The target is a toxin from Dermacoccus, possibly just one domain of it.

Target sequence: MDDAVTLHPSAFKHGLSAEDVTQAWMTGFARQARLEDDQPERYLRIGVDTKGRPVEVVALVFDQKRTLIIHAMPVRKATLDLLEGRKR

Starting nanobody (both chains are numbered sequentially): QVQLVESGGGSVQAGGSLRLSCAASGVTLSDYLMGWFRQAPGKQREFVAAITSDDGITYYADSVKGRFTITRDNAKNTMYLQMDSLKPEDTAVYYCNAMELEDPTRIRDYWGQGTQVTVSS

Here is the predicted structure of the unmutated complex.
Amino acid sequence: MDDAVTLHPSAFKHGLSAEDVTQAWMTGFARQARLEDDQPERYLRIGVDTKGRPVEVVALVFDQKRTLIIHAMPVRKATLDLLEGRKR
Amino acid sequence: QVQLVESGGGSVQAGGSLRLSCAASGVTLSDYLMGWFRQAPGKQREFVAAITSDDGITYYADSVKGRFTITRDNAKNTMYLQMDSLKPEDTAVYYCNAMELEDPTRIRDYWGQGTQVTVSS
């Protein structure tokens, strides 16, 4: 997959499986904020894992094609607050 | 205090090679996603290459694939960018970057001051 999503080992530091992390990224497209405007772009999303639990995910996007997920964990209140501030 | 110091820049004719170094202090490079960026006059800073904390996976911008090689020497706390088959469009100030992986929602990246690379035809 040329536009494939790759998971960096740091994405697993909080015990989520690759499937949970990938699904949270894919389902979080409507709840995202850009954390960094320069390349690679850095995005925060809040999606849901395979059991419907909310998960925060951070990824880098290289050349608008390749996505590297570097962080995933059960969503934190501070992350919800960050995303609310950037959407508004 | 974290410092990233680039070196190895200079002038070279097209087709030549240069090797950039990024020496780090105040951080352990193995804890970061390390990268090289460049900025040409009048343009935005652009991604060149990155290497993961475990030296396992590298990423390159399409414009440099096959010509540039990023490596890391954790014992020396130093990252390198080998630049081969240089072209005039590679002319830029090159910056090293250490990207926080522990909590990328909160901690800003560290940047070096840059080293000039000039490629003449």
């Amino acid at each position: 997959m040329d536009d494939a999503v790759t998971l960096h080992p740091s994405a697993f530091k909080h015990g989520l499986s690759a499937e949970d992390v990938t699904q949270a990224w894919m389902t979080g497209f409507a709840r995202q904020a850009r954390l960094e405007d320069d390349q690679p772009e850095r995005y925060l999303r809040i999606g849901v894992d395979t059991k419907g639990r909310p998960v925060e995910v951070v990824a880098l996007v290289f050349d608008q094609k390749r996505t590297l997920i570097i962080h995933a964990m059960p969503v934190r209140k501070a992350t919800l607050d960050l995303l609310e501030g950037r959407k508004r | 205090q974290v410092q990233l110091v680039e070196s190895g820049g200079g002038s070279v004719q097209a087709g030549g090679s240069l090797r950039l170094s990024c020496a780090a202090s105040g951080v352990t490079l193995s804890d970061y996603l390390m990268g090289w960026f460049r900025q040409a006059p009048g343009k935005q800073r652009e991604f060149v290459a990155a290497i993961t904390s475990d030296d396992g996976i590298t990423y390159y911008a399409d414009s440099v694939k096959g010509r540039f090689t990023i490596t890391r020497d954790n014992a020396k706390n130093t990252m390198y960018l080998q630049m081969d088959s240089l072209k005039p469009e590679d002319t830029a100030v090159y910056y090293c970057n250490a990207m926080e992986l522990e909590d990328p929602t909160r901690i800003r990246d560290y940047w070096g001051q840059g080293t000039q690379v000039t490629v003449s035809s």

All the structures and outcomes here are computed predictions, not measurements.

Round 1 tries Thr105Val in CDR3, which is predicted to be neutral. Threonine hydrogen-bonds to target Arg76, while valine, similar in size but without the hydroxyl, touches target Leu44 instead. Binder Glu102 also loses its salt bridge to target Lys13. The gains and losses may roughly cancel, and the starting design remains the current lead.

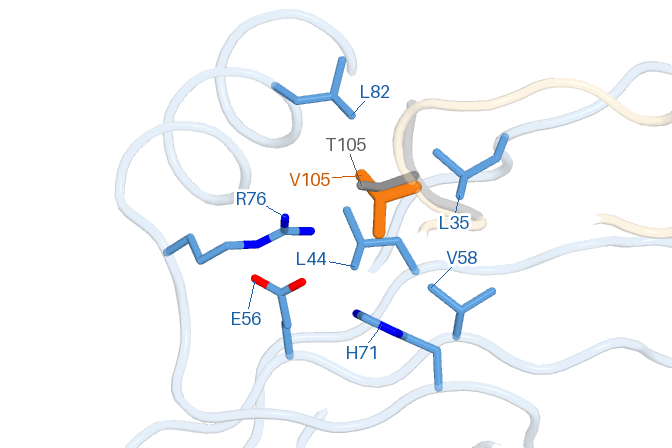
Thr105Val near target Leu44 and Arg76, with the old side chain in gray, the new one in orange and target residues in blue. In every panel, a dashed line is a polar contact in that particular model; only those that persist from model to model count as bonds in the text.

Round 2 makes Asp103Ser, also in CDR3, and predicted affinity decreases. The aspartate forms a salt bridge with target Arg76, which a neutral serine cannot do. That is a plausible cause, though the variant has no reliable pose to inspect. Asp103 stays.

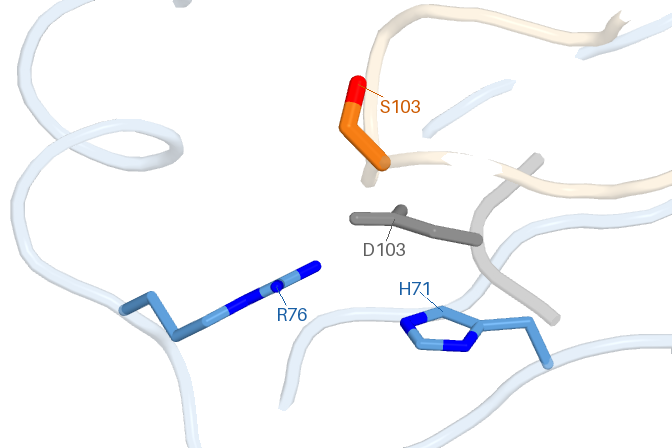
Asp103Ser beside target His71 and Arg76.

With Ser53Gly + Thr105Phe in round 3, the modelled interaction gets much stronger. In CDR2, Ser53 only grazes target His8, and glycine makes no lasting contact. Phe105 gives up the hydrogen bond to target Arg76 but settles against Leu35, Leu44, Val58 and His71, a largely nonpolar patch suited to a big ring. Elsewhere, binder Thr52 moves from target His8 to Leu68, and binder Thr58 gains a backbone hydrogen bond to target Arg66. The ring is a tempting explanation, but this round cannot separate the two substitutions. Both enter the current lead.

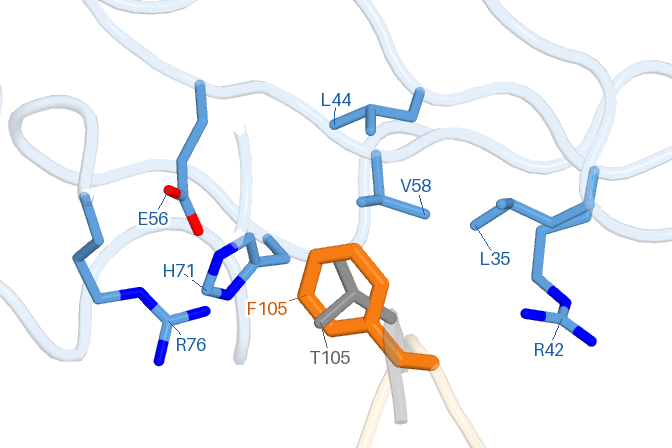
Thr105Phe among target Leu35, Leu44, Val58, His71 and Arg76.

Round 4 tests Leu33Phe in CDR1, and the design is far less likely to bind, by the model. Leucine rests against target Leu68, whereas the phenylalanine variant cannot be placed with confidence. Both side chains are hydrophobic, so the wider, stiffer ring may simply not fit. Leu33 is retained.

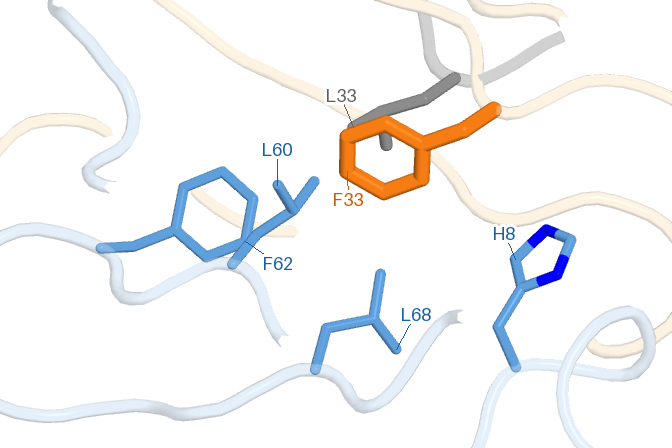
Leu33Phe near target His8, Leu60, Phe62 and Leu68.

In round 5, Glu100Asp in CDR3 gives lower predicted affinity. Neither acid holds a contact with the target. A few contacts disappear elsewhere, including the hydrogen bond from binder Thr58 to target Arg66, but nothing at position 100 explains the result. The current lead is unchanged.

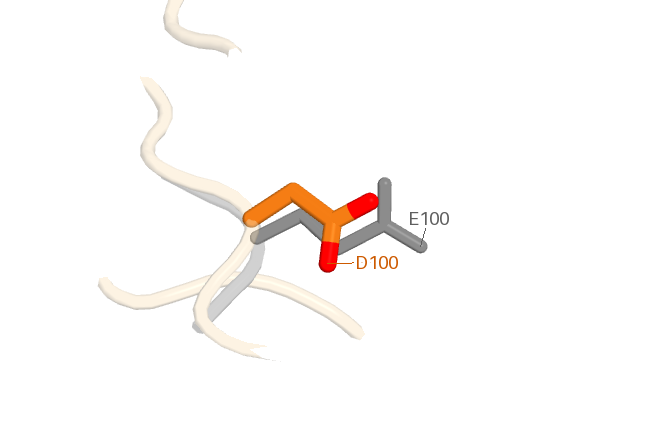
Glu100Asp, with no target residue close enough to draw.

Round 6 pairs Tyr59Met + Pro104Asp, which is predicted to be strongly deleterious. In CDR2, Tyr59 lies against target Phe62, Arg66 and Leu68. In CDR3, Pro104 nestles among target Val58, Ile70 and His71 and makes a backbone hydrogen bond to Arg42. No dependable pose emerges for the variant. Losing the aromatic ring or putting a charge on a nonpolar surface could each be responsible, and neither substitution is kept.

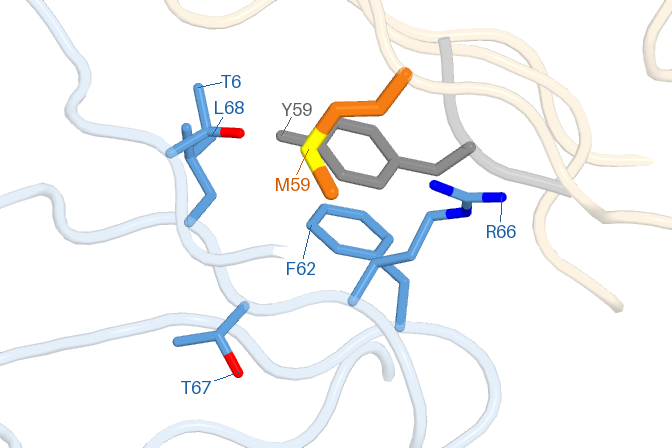
Tyr59Met beside target Phe62, Arg66 and Leu68.

Leu101Phe in CDR3 is round 7, and predicted affinity increases. Leucine touches target His8 and Ile70, and phenylalanine keeps both while also reaching Leu60. Binder Tyr60 picks up a backbone hydrogen bond to target Gln64 as well. The larger ring probably covers this hydrophobic stretch of strand more fully. This becomes the current lead.

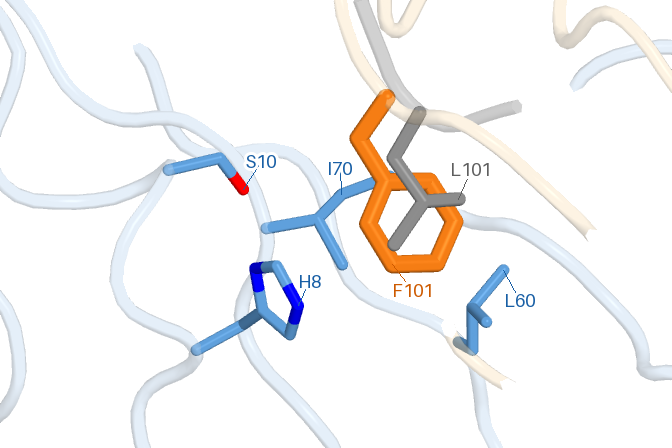
Leu101Phe with target His8, Ser10, Leu60 and Ile70.

Round 8 introduces Met99Tyr in CDR3, and the modelled interaction gets much weaker. Methionine only brushes target Pro40 and Leu60, yet with tyrosine the model finds no convincing complex. So little contact is at stake that the trouble may lie in accommodating a bulky ring at the base of the loop. The substitution is dropped.

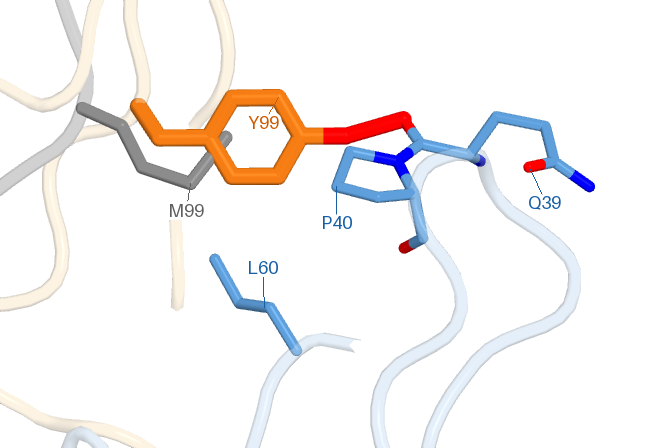
Met99Tyr near target Gln39, Pro40 and Leu60.

For Tyr59His in round 9, predicted affinity is much lower. The tyrosine's contacts with target Phe62, Arg66 and Leu68 give way to an uncertain pose. Histidine is aromatic too, but smaller and more polar, so it is probably a poor partner for the target's phenylalanine and leucine. Tyr59 stays.

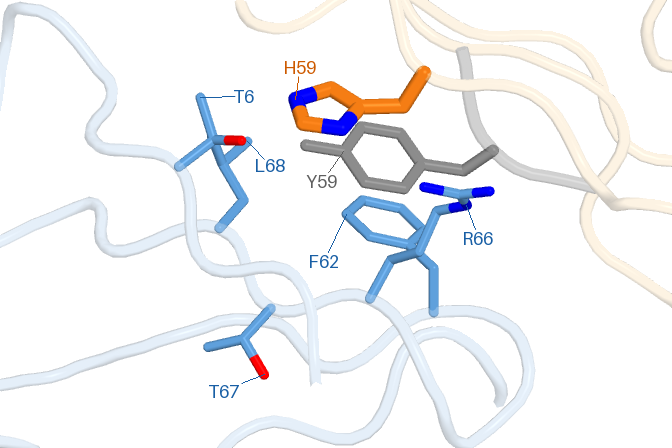
Tyr59His beside target Phe62, Arg66 and Leu68.

Round 10 combines Asp31Ser + Phe101Glu, leaving the design much less likely to bind, by the model. Asp31 in CDR1 has only a glancing contact with target His8, while Phe101 covers His8, Leu60 and Ile70. The variant has no trustworthy pose. A carboxylate against that nonpolar surface is the likelier culprit, although the pairing leaves this open. Both are discarded.

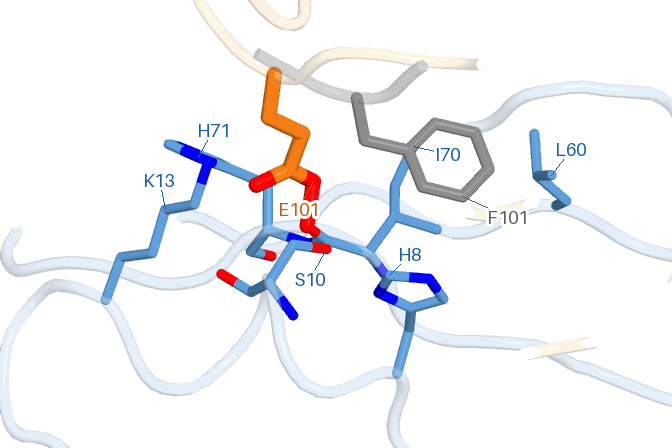
Phe101Glu near target His8, Leu60 and Ile70.

Round 11 tries Met99Phe, and predicted affinity decreases sharply. Phenylalanine keeps a faint contact with target Pro40 but not with Leu60, and binder Tyr60 loses its hydrogen bond to target Gln64. These small changes hardly account for so large a drop. Together with round 8, the result suggests that the ring is the problem, with or without a hydroxyl. Methionine remains in the current lead.

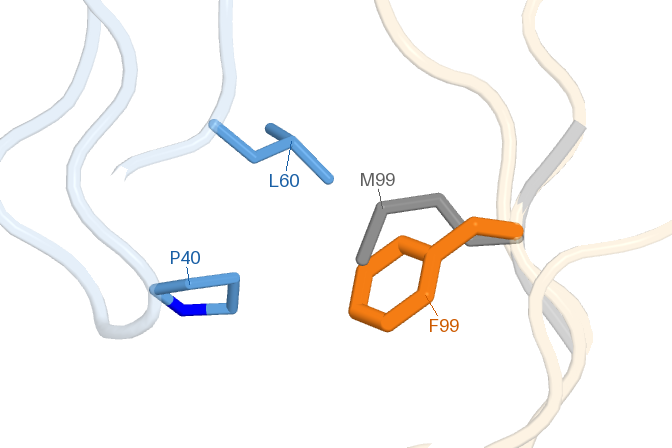
Met99Phe beside target Pro40 and Leu60.

Tyr59Thr, in round 12, is predicted to be highly deleterious. The variant lacks a reliable pose, and a short threonine is unlikely to span target Phe62, Arg66 and Leu68 as tyrosine does. This fits the histidine result, and the substitution is not kept.

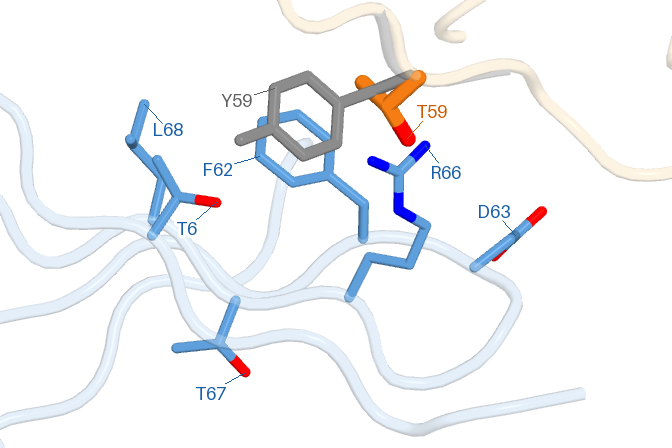
Tyr59Thr laid onto the earlier design's pose, near target Phe62, Arg66 and Leu68.

Round 13 makes Pro104Leu, and the modelled interaction gets far weaker. Proline supplies contacts with target Val58, Ile70 and His71 and the backbone hydrogen bond to Arg42, while leucine yields no well-defined complex. Being hydrophobic is evidently not enough. Proline's compact ring may both fit the site and hold CDR3 in shape, which aspartate would not do either. Pro104 stays.

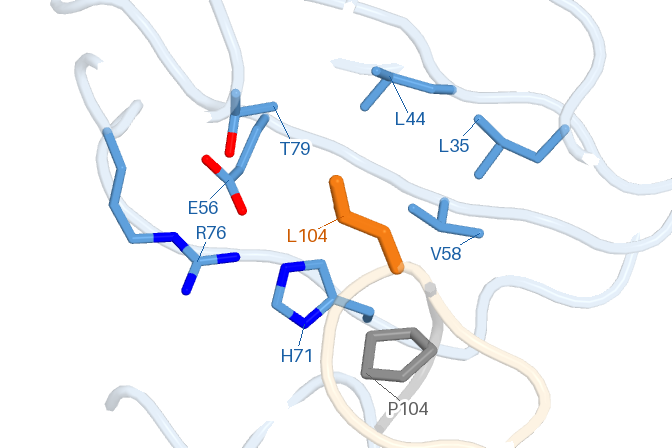
Pro104Leu near target Leu44, Val58 and His71.

Round 14 brings Asp54Thr + Phe101Glu, and predicted affinity is far lower. Asp54 in CDR2 touches target Pro9, and Phe101 sits over His8, Leu60 and Ile70, but the variant cannot be positioned reliably. Glu101 has now accompanied a large predicted loss with two different partners, which points toward it without isolating it. The current lead stands.

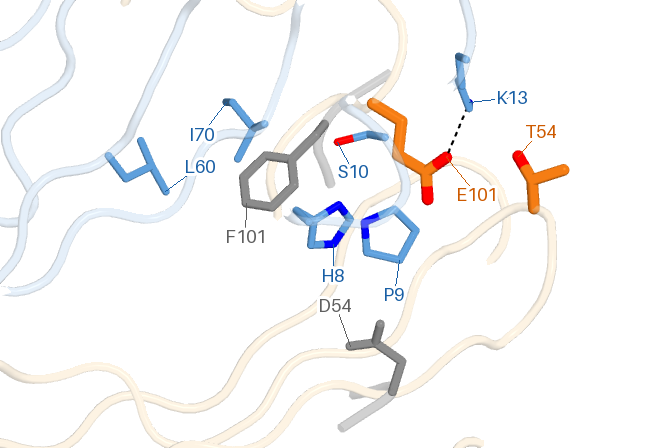
Phe101Glu + Asp54Thr near target His8, Pro9, Leu60 and Ile70.

With Phe105Val in round 15, the design is far less likely to bind, by the model. The ring contacts target Leu35, Leu44, Val58 and Thr79, and the valine variant has no settled pose. This single substitution shows how much the current lead depends on Phe105. Since valine does no better than threonine in round 1, the patch seems to need a large hydrophobic side chain. Phe105 is retained.

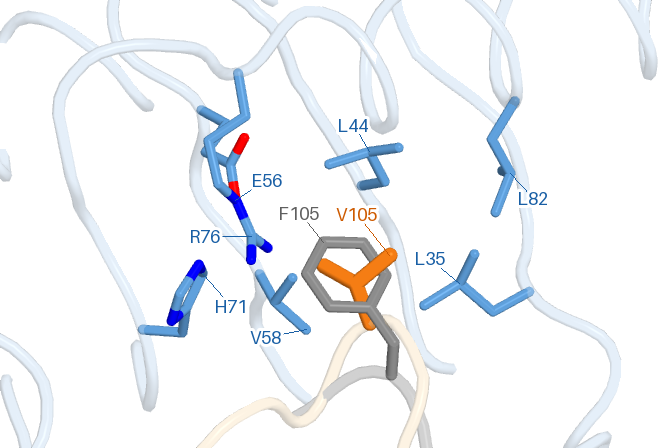
Phe105Val among target Leu35, Leu44, Val58 and His71.

Round 16 tests Asp55Ala + Tyr59Phe, and predicted affinity is about the same. Alanine loses the aspartate's marginal contact with target Thr6, which binder Ile57 now touches. Phe59 preserves the contacts with target Phe62, Arg66 and Leu68. Set beside the methionine, histidine and threonine variants, this suggests that the six-membered ring matters and its hydroxyl is dispensable. The pair is not carried forward.

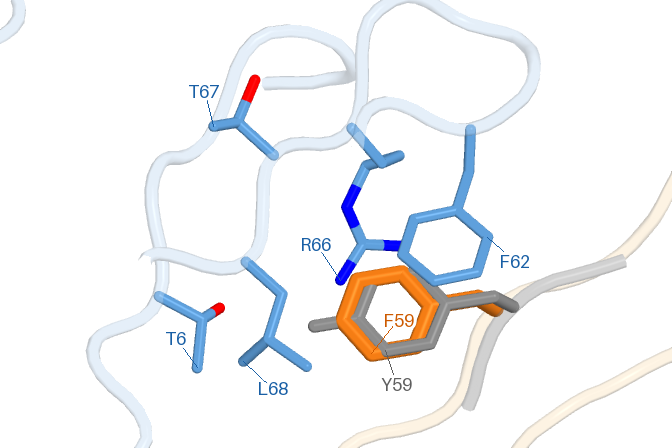
Tyr59Phe beside target Phe62, Arg66 and Leu68.

Round 17 substitutes Met99Lys, and the modelled interaction gets stronger. Lysine only skims target Gln39 and Pro40, where methionine skims Pro40 and Leu60. The clearer changes are in the binder framework, where Phe37 now touches target Gln39 and Phe47 makes a backbone hydrogen bond to it. Binder Asp109 also comes close to the like-charged target Asp38. Lysine is slender and flexible, unlike the two rings tried here, and its charge may suit this acidic target loop, although no salt bridge appears. It joins the current lead.

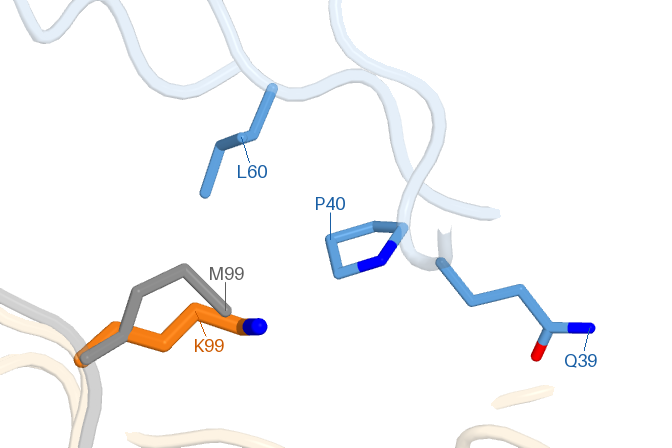
Met99Lys near target Gln39, Pro40 and Leu60.

Glu102Gly + Asp109Asn, both in CDR3, make up round 18 and are predicted to be neutral. Glycine loses the backbone hydrogen bond to target Lys13, asparagine removes the like-charge pairing with target Asp38, and binder Ile107 gains a contact with target Ile70. Either the effects offset each other or none matters much. The current lead is kept.

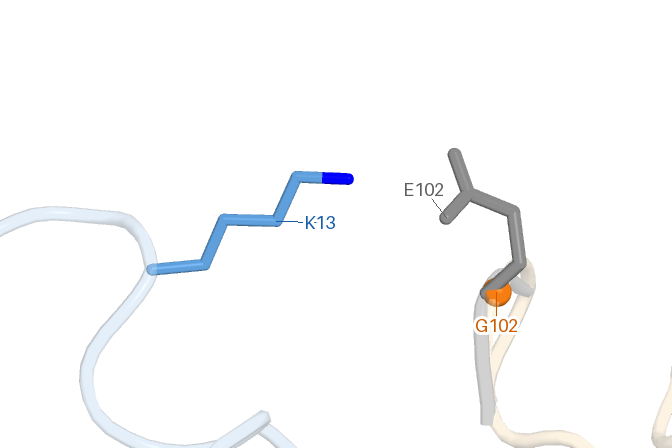
Glu102Gly beside target Lys13.

Round 19 applies Glu100Asp to this lead, and predicted affinity is essentially unchanged. Again, neither side chain has a steady target contact. The penalty in round 5 may therefore depend on the surrounding sequence or reflect variability in the prediction. Glu100 stays.

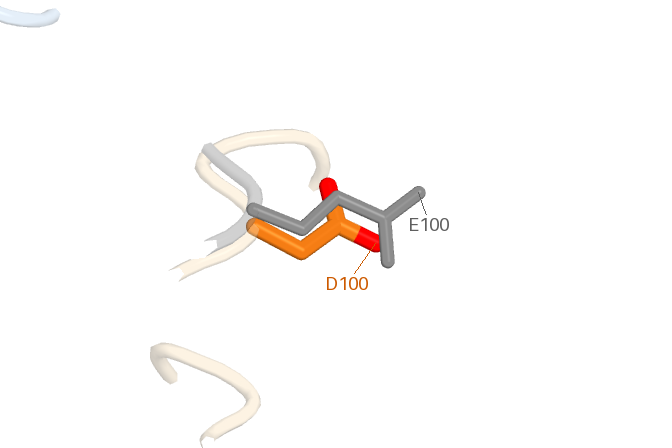
Glu100Asp, with no target residue within drawing range.

The best design overall is the lead from round 17, carrying Ser53Gly + Met99Lys + Leu101Phe + Thr105Phe. Its interface is modelled with confidence, and its predicted affinity is much higher than that of the starting nanobody.

Final sequence: QVQLVESGGGSVQAGGSLRLSCAASGVTLSDYLMGWFRQAPGKQREFVAAITGDDGITYYADSVKGRFTITRDNAKNTMYLQMDSLKPEDTAVYYCNAKEFEDPFRIRDYWGQGTQVTVSS

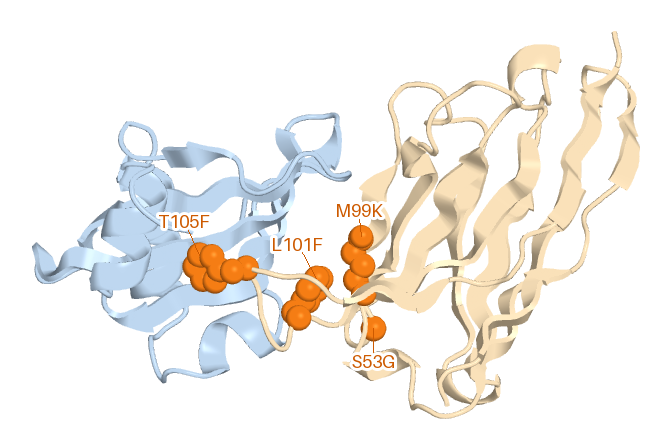
The final complex, with the target in pale blue, the binder in pale orange and the side chains that differ from the start as orange spheres.

For this target, the predictions favor a binder that covers the nonpolar faces of its strands with well-fitted rings. CDR3 supplies Phe105 over target Leu35, Leu44 and Val58, Phe101 over target His8, Leu60 and Ile70, and Pro104 between them, with its backbone bonded to target Arg42. CDR2 needs tyrosine or phenylalanine at position 59 against target Phe62 and Arg66, with binder Leu33 nearby on target Leu68. A flexible side chain, preferably lysine, suits binder position 99, while the framework meets target Gln39, Asp63 and Gln64. Binder Asp103 is worth keeping, though it is tested only in the starting design, and positions 55, 102 and 109 look more tolerant.

The predictions disfavor aromatic rings at binder positions 33 and 99, a small side chain at 105, histidine or threonine at 59, and leucine in place of Pro104. Acids at 101 and 104, and methionine at 59, also look risky, although each is tested only alongside another substitution.